Biochemist: The target is a DUF4249 family protein from Bacteroidota: MSRTSLILSILLLLLFSCEEGYLTNCSQCYTSEDYAVRLKISIRNPERISENPVVTLYEGPVSDGIVIERYSIIDPNATIYYDAILYKDYSATLEVRYDGKNYVTTAGACPKVRYDETTCEEPCWYVYDNILDLRLRYD

The starting binder is a nanobody, numbered sequentially: QVQLQESGGGLVQAGGSLRLSCAASGSISSPNAMGWYRQAPGKQRELVAVIARRETNYADSVKGRFTISRDNAKNTVYLQMDSLRPEDTAVYYCNALQFGEKPTTYWGQGTQVTVSS

Predicted complex (target, then binder):
């Protein structure tokens, strides 16, 4: 094997590995493009919270101020599901009071579908960008 | 057995109003989302309006004239159609999505709306 052939083979393997990429969960496939999906709001706090956190769900960016729902949360690792419209922007805030200080985190999502003919045995409408991951970081 | 039953179609003069209703029955007990589509003769079926829990979306051609709403207690979706135009003439179909392990889509039989000039 020439040095040129070996280098090209290594580059092709690296490109192949980088492009192997996204793993479609074939058990989560929709059979057609729909107009609504389940939005997942995931709350993860690394520390116990002494006061109830508040999650606020917004239509569009937080700055527009269009509130859909407010949730008072007792379980700091709660998951909330919301029936959402595809291709619309959503955002959420998590507010927590801890040790006399207020902590806020924000997440955004715009639920979409991707058509995938090749990964599964049958064509798949795979939903993505449907998770609002609200993780607090304490300093 | 699941059925979607549309009602409220008919003949109306241009500029008039109609209110369509669609009730879900059988094993559909609180659809996750509902919507209205329409199909005019010689045209493809097109999305008119959809509603999930509270958020709505409308086709550009009906924005400001049509209003979708739902009554979850009755498993019913409504389409209030105001300022009707002859180009709104079509068969209107109700649609429902129910999320389980996989989402399932249900269709109604359709109701005719005719708008005369």
């Amino acid at each position: 094997m020439s040095r040129t052939s070996l280098i090209l083979s290594i580059l092709l393997l690296l490109l192949f590995s980088c492009e192997e990429g996204y793993l479609t969960n074939c058990s989560q496939c929709y059979t057609s493009e729909d107009y609504a999906v389940r939005l997942k709001i995931s709350i993860r706090n690394p520390e116990r919270i002494s006061e109830n956190p508040v999650v606020t769900l917004y239509e569009g960016p937080v700055s527009d101020g269009i509130v859909i729902e407010r949730y008072s949360i007792i379980d700091p690792n709660a998951t909330i599901y919301y029936d959402a419209i595809l291709y619309k922007d959503y955002s959420a805030t998590l507010e927590v009071r801890y040790d006399g200080k207020n902590y806020v985190t924000t997440a955004g999502a715009c639920p979409k579908v991707r058509y995938d003919e090749t990964t599964c045995e049958e064509p798949c409408w795979y939903v993505y960008d449907n998770i609002l991951d609200l993780r607090l970081r304490y300093d | 057995q699941v059925q979607l039953q549309e009602s409220g179609g008919g003949l109306v003069q241009a500029g008039g109003s109609l209110r369509l209703s669609c009730a879900a029955s059988g094993s559909i007990s609180s659809p996750n989302a509902m919507g209205w589509y329409r199909q005019a003769p010689g045209k493809q079926r097109e999305l008119v309006a959809v509603i999930a829990r509270r958020e709505t979306n409308y086709a550009d051609s009906v924005k400001g004239r049509f209003t979708i709403s739902r009554d979850n207690a009755k498993n019913t979706v409504y389409l209030q159609m105001d300022s009707l135009r002859p180009e709104d003439t079509a068969v209107y179909y109700c649609n429902a999505l129910q999320f389980g392990e996989k989402p399932t889509t249900y269709w109604g039989q359709g109701t005719q709306v005719t708008v005369s000039s």

Where does it sit?

Structural biologist: On target strands that include A36 to R38, I68, E69 and Y82 to I85, and on a loop carrying D34 and Y35. All structures and outcomes here are model predictions, untested by experiment.

Biochemist: What does R54S+N57Q do to the binder's predicted affinity?

Structural biologist: It raises it, so this becomes the working design. In CDR2, position 54 gives up a salt bridge to target E69 and only grazes I68 and Y82. The longer Q57 rests against target I85, while binder E55 gains a salt bridge to target K88 and a hydrogen bond to Y90. The loop may simply fit better, though neither substitution can be credited alone.

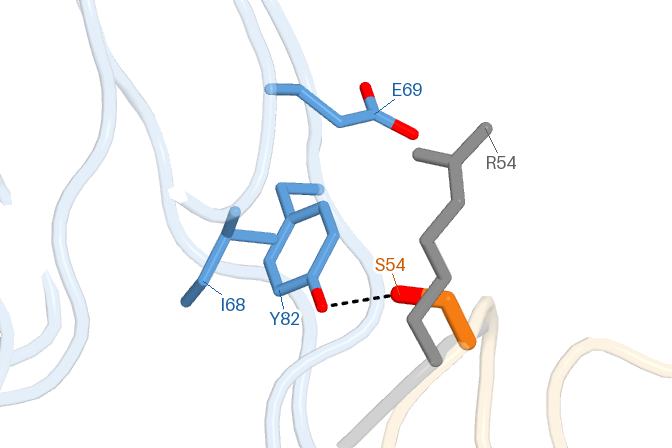
R54S beside target I68, E69 and Y82, with the old side chain gray, the new one orange and target residues blue. Each close-up shows one of several predicted models, with close polar atoms joined by dashes; the description keeps to bonds found in a majority of the models.

Biochemist: With N32P+R53G, what would you anticipate for binding?

Structural biologist: Essentially no predicted change, and the working design stays. In CDR1, proline loses N32's hydrogen bond to target D83. In CDR2, glycine loses R53's salt bridge to target E69 but makes a backbone hydrogen bond with D83, which may compensate.

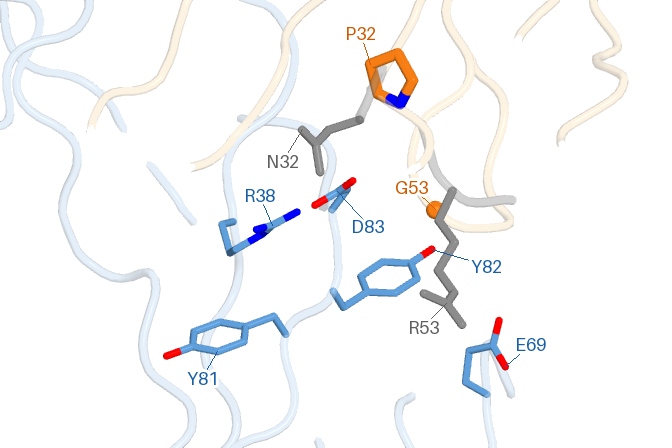
N32P+R53G near target E69, Y82 and D83.

Biochemist: Tell me whether N32Q+R53L affects binding.

Structural biologist: It seems to: predicted binding weakens sharply. No reliable placement emerges, so I can't describe new contacts. Losing the bonds to target D83 and E69 is an incomplete explanation, since the previous step tolerates that.

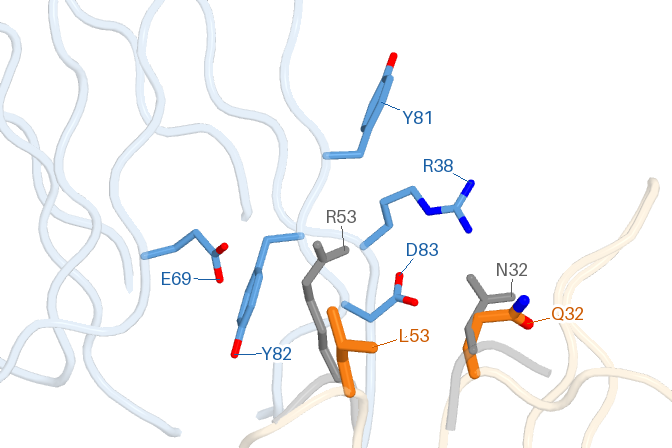
N32Q+R53L near target E69, Y82 and D83.

Biochemist: What does P31L+A33I do to affinity?

Structural biologist: The prediction is a rise, and both carry forward. In CDR1, position 31 makes no lasting contact before or after. A33 meets only target Y35, whereas the larger, branched isoleucine also reaches A36, D83 and A84. Binder V50 and A52 settle against target I85 too. Fuller packing is the likely reason, though L31 could contribute indirectly.

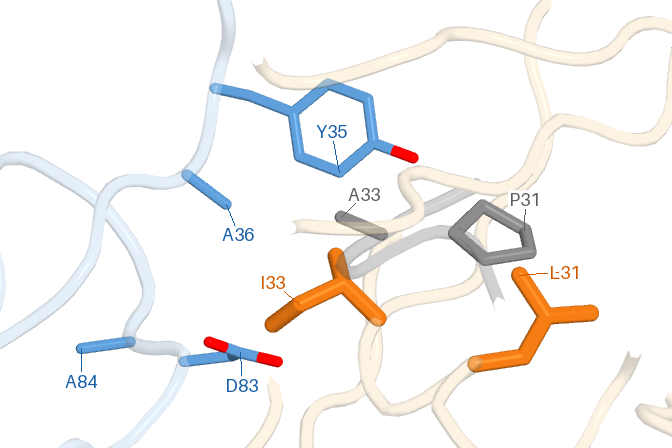
P31L+A33I, with target Y35, A36, D83 and A84.

Biochemist: What would you expect from S54Y+F99R?

Structural biologist: A steep predicted decline, with no dependable binding arrangement. In CDR3, F99 lies across target A36, V37, R38 and D83, so arginine would replace a flat hydrophobic ring with a positive charge near R38. Tyrosine might also be too bulky where S54 brushes target V67 and I68.

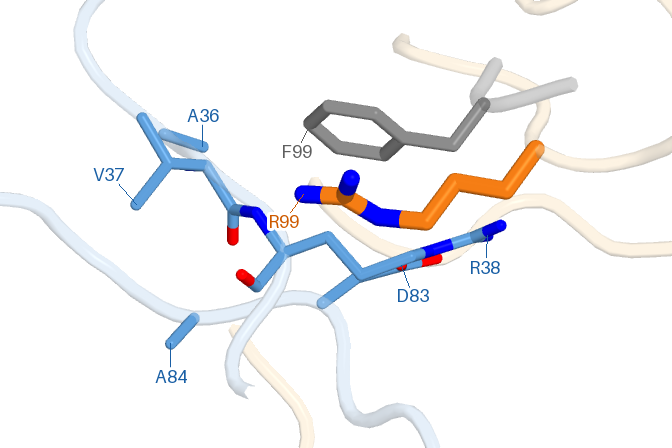
F99R, overlaid on the earlier pose, with target A36, V37, R38 and D83.

Biochemist: Does R53Y+T105N affect binding?

Structural biologist: It appears to weaken in the model. Y53 keeps the packing and backbone hydrogen bond with target Y82, but loses arginine's contact with I68 and salt bridge to E69. In CDR3, N105 turns a faint touch on target D34 into a hydrogen bond, apparently too little to offset the losses.

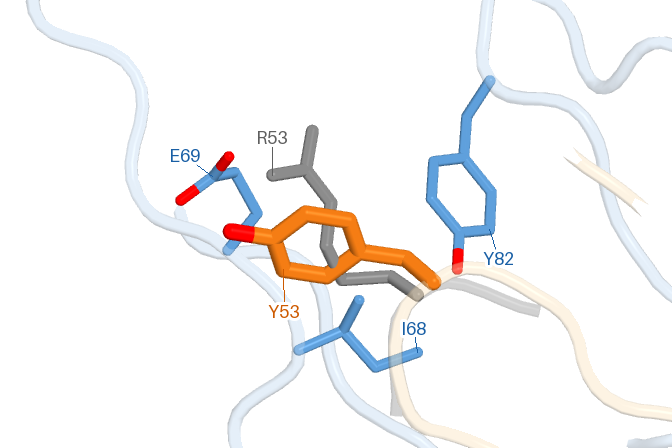
R53Y beside target I68, E69 and Y82.

Biochemist: How does I33A+Q57D change affinity?

Structural biologist: It lowers predicted affinity. Alanine keeps target Y35 but no longer reaches A36, D83 or A84, while D57 still lies against target I85. The lost packing is a plausible cause, although the added negative charge may matter too.

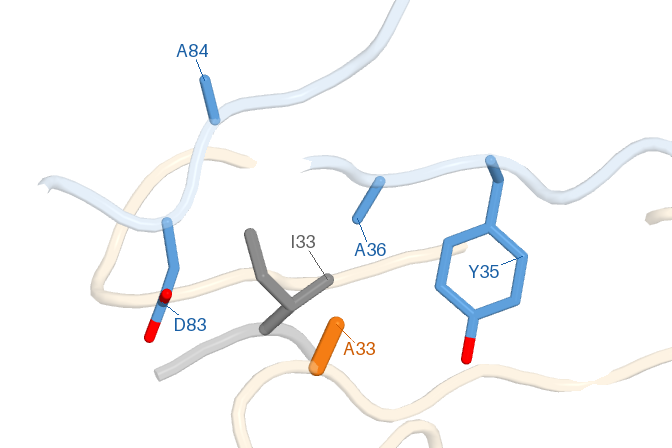
I33A beside target Y35, A36, D83 and A84.

Biochemist: If you tried N32Y+I33H, what would you anticipate?

Structural biologist: A large decline in predicted binding, and the model can't place the binder with confidence. Two rings replace N32, which bonds to target D83, and I33, which fits against target A36 and A84. They may crowd that spot.

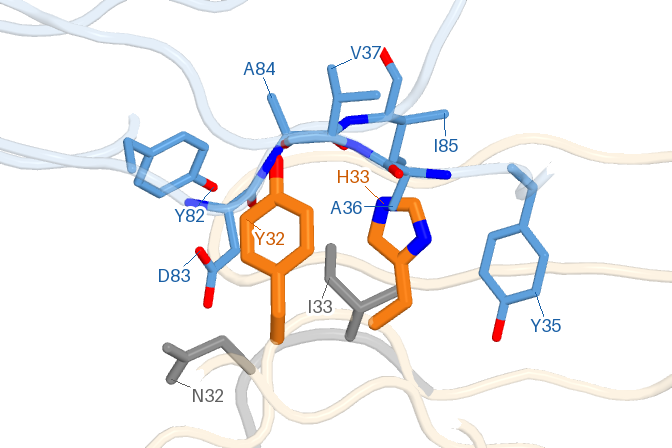
N32Y+I33H, overlaid on the earlier pose, with target Y35, A36, D83 and A84.

Biochemist: Tell me whether I33A+S54R affects binding.

Structural biologist: Predicted binding is much weaker. R54 regains the salt bridge to target E69 and bonds to the backbone of I68. However, A33 again meets only target Y35, and binder V50 and A52 leave target I85. The new polar bonds don't seem to make up for that packing.

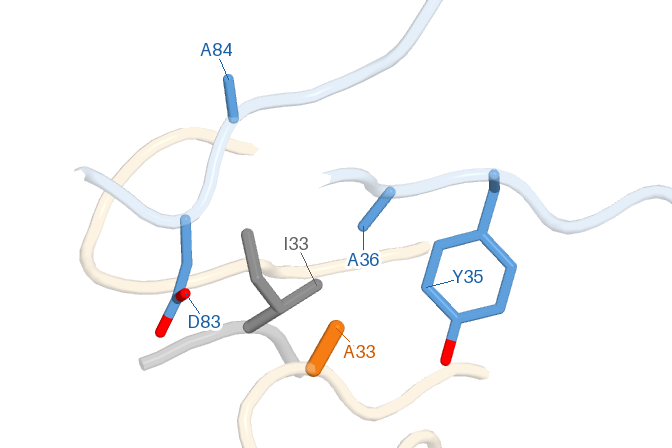
I33A with target Y35, A36, D83 and A84.

Biochemist: What does I33A+E55A+F99L do to affinity?

Structural biologist: It drops a long way in the prediction. Besides the shrunken contact at 33, CDR2 loses E55's hydrogen bonds to target Y82 and Y90 and its packing against E59, I68 and K88; A55 just grazes target I85. L99 still covers target A36 to R38, so I suspect the two alanines more.

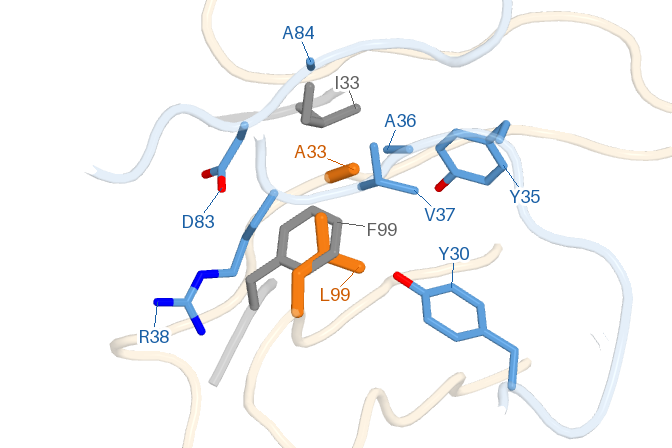
I33A and F99L with target Y30, Y35, A36, R38 and D83.

Biochemist: What outcome would you expect for R53D+N95V?

Structural biologist: Far poorer predicted binding, without a trustworthy complex. Aspartate puts a negative charge where R53 pairs with target E69, inviting repulsion. In CDR3, valine's side chain can't reproduce N95's hydrogen bond to target Y35. Either could be responsible.

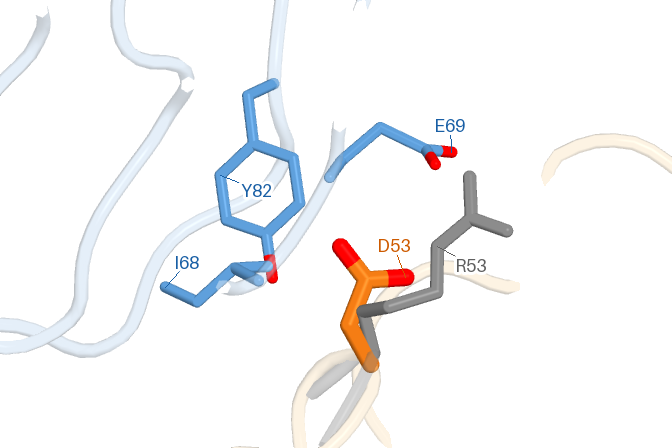
R53D, overlaid on the earlier pose, with target I68, E69 and Y82.

Biochemist: Does I33S+N95P affect binding?

Structural biologist: It seems to: modelled binding weakens greatly. P95 still packs and hydrogen bonds with target Y35, now through a backbone bond. The small, polar S33 only skims target Y35, A36 and D83. That again suggests 33 needs hydrophobic bulk, though proline could also strain CDR3.

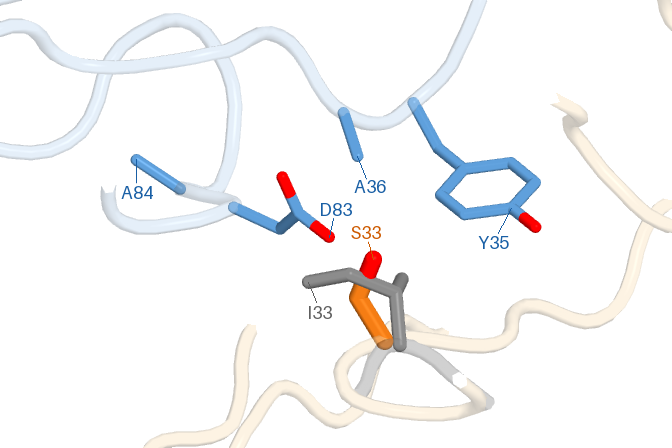
I33S beside target Y35, A36, D83 and A84.

Biochemist: What does E55V+T56D do to affinity?

Structural biologist: It cuts predicted affinity severely, leaving no convincing placement. Valine can't supply E55's hydrogen bonds to target Y82 and Y90. T56 bonds to target K88 through the backbone, so the effect of aspartate there is harder to judge.

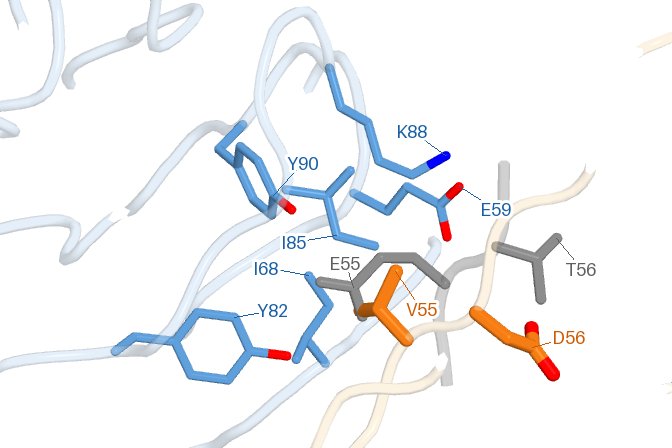
E55V+T56D near target E59, Y82, K88 and Y90.

Biochemist: And what would you anticipate from S30E+G35D+P103K?

Structural biologist: A large predicted decline, with the binder sitting differently. In CDR1, E30 loses serine's slight touch on target D83, and D35 pairs with target R38, where glycine skims target Y35. In CDR3, K103 trades proline's packing on target Y30 for a bond to Y35's backbone. The three charges may fit the earlier arrangement poorly.

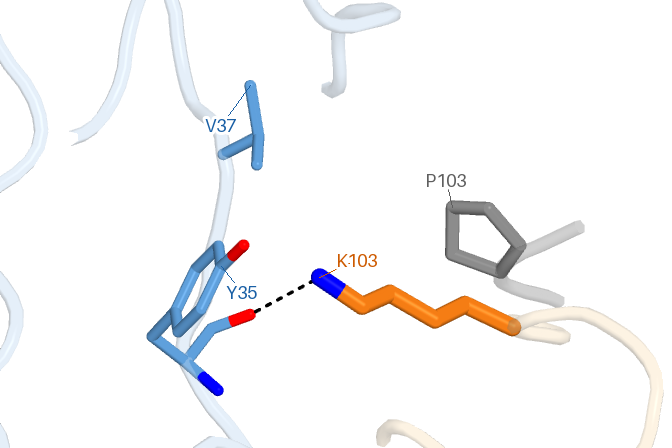
P103K near target Y35 and V37, with the old binder laid onto the new pose.

Biochemist: Tell me whether S54I+L97T+T105I affects binding.

Structural biologist: It seems to: predicted binding improves, and all three join the working design. I54 packs against target I68, which serine hardly reaches. In CDR3, T97 gives up leucine's packing on target D34 and Y35, keeps A36, and hydrogen bonds to D34. I105 rests on D34, as does the binder's framework Y37, which also bonds to target Y35's backbone. These gains apparently outweigh lost packing on target Y35 and I85, but I can't apportion the credit.

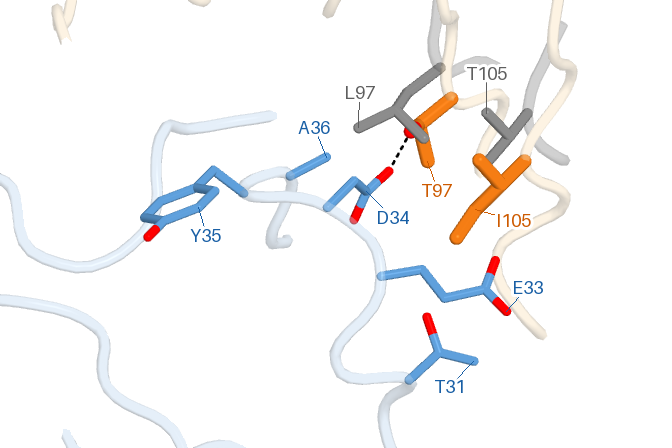
L97T+T105I beside target E33, D34, Y35 and A36.

Biochemist: Which design comes out best overall?

Structural biologist: That one, with a confidently modelled interface and far better predicted binding than the start. It carries P31L+A33I+R54I+N57Q+L97T+T105I: QVQLQESGGGLVQAGGSLRLSCAASGSISSLNIMGWYRQAPGKQRELVAVIARIETQYADSVKGRFTISRDNAKNTVYLQMDSLRPEDTAVYYCNATQFGEKPTIYWGQGTQVTVSS

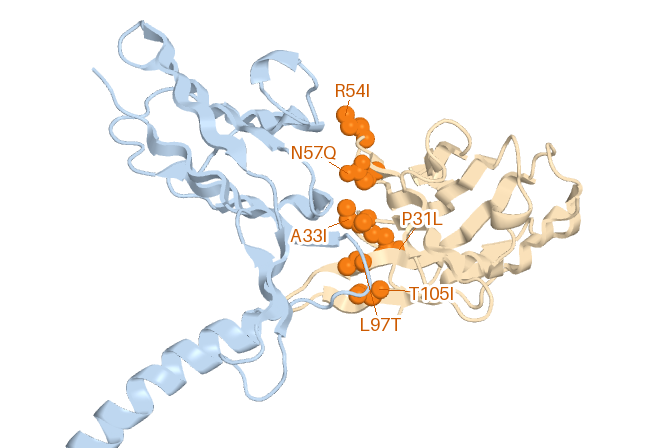
The final complex, with the target pale blue, the binder pale orange and side chains that differ from the start as orange spheres.

Biochemist: So what does this target want from a binder?

Structural biologist: The predictions favor hydrophobic packing held in place by a few polar bonds. That means isoleucine at binder 33 against target A36, D83 and A84, phenylalanine at 99 over target A36 to R38, and glutamate at 55 bonding to target Y82 and Y90. The best design adds isoleucine at 54 against target I68, and surrounds target D34 with a hydroxyl at 97 and isoleucine at 105. Binder N32 and R53 bond to target D83 and E69, although proline and glycine together can stand in.

The predictions disfavor small or ring-shaped side chains at 33, removing the glutamate at 55, arginine or tyrosine at 54, a negative charge at 53 and a positive one at 99. Every step combines substitutions, so these preferences are inferences, best supported at 33.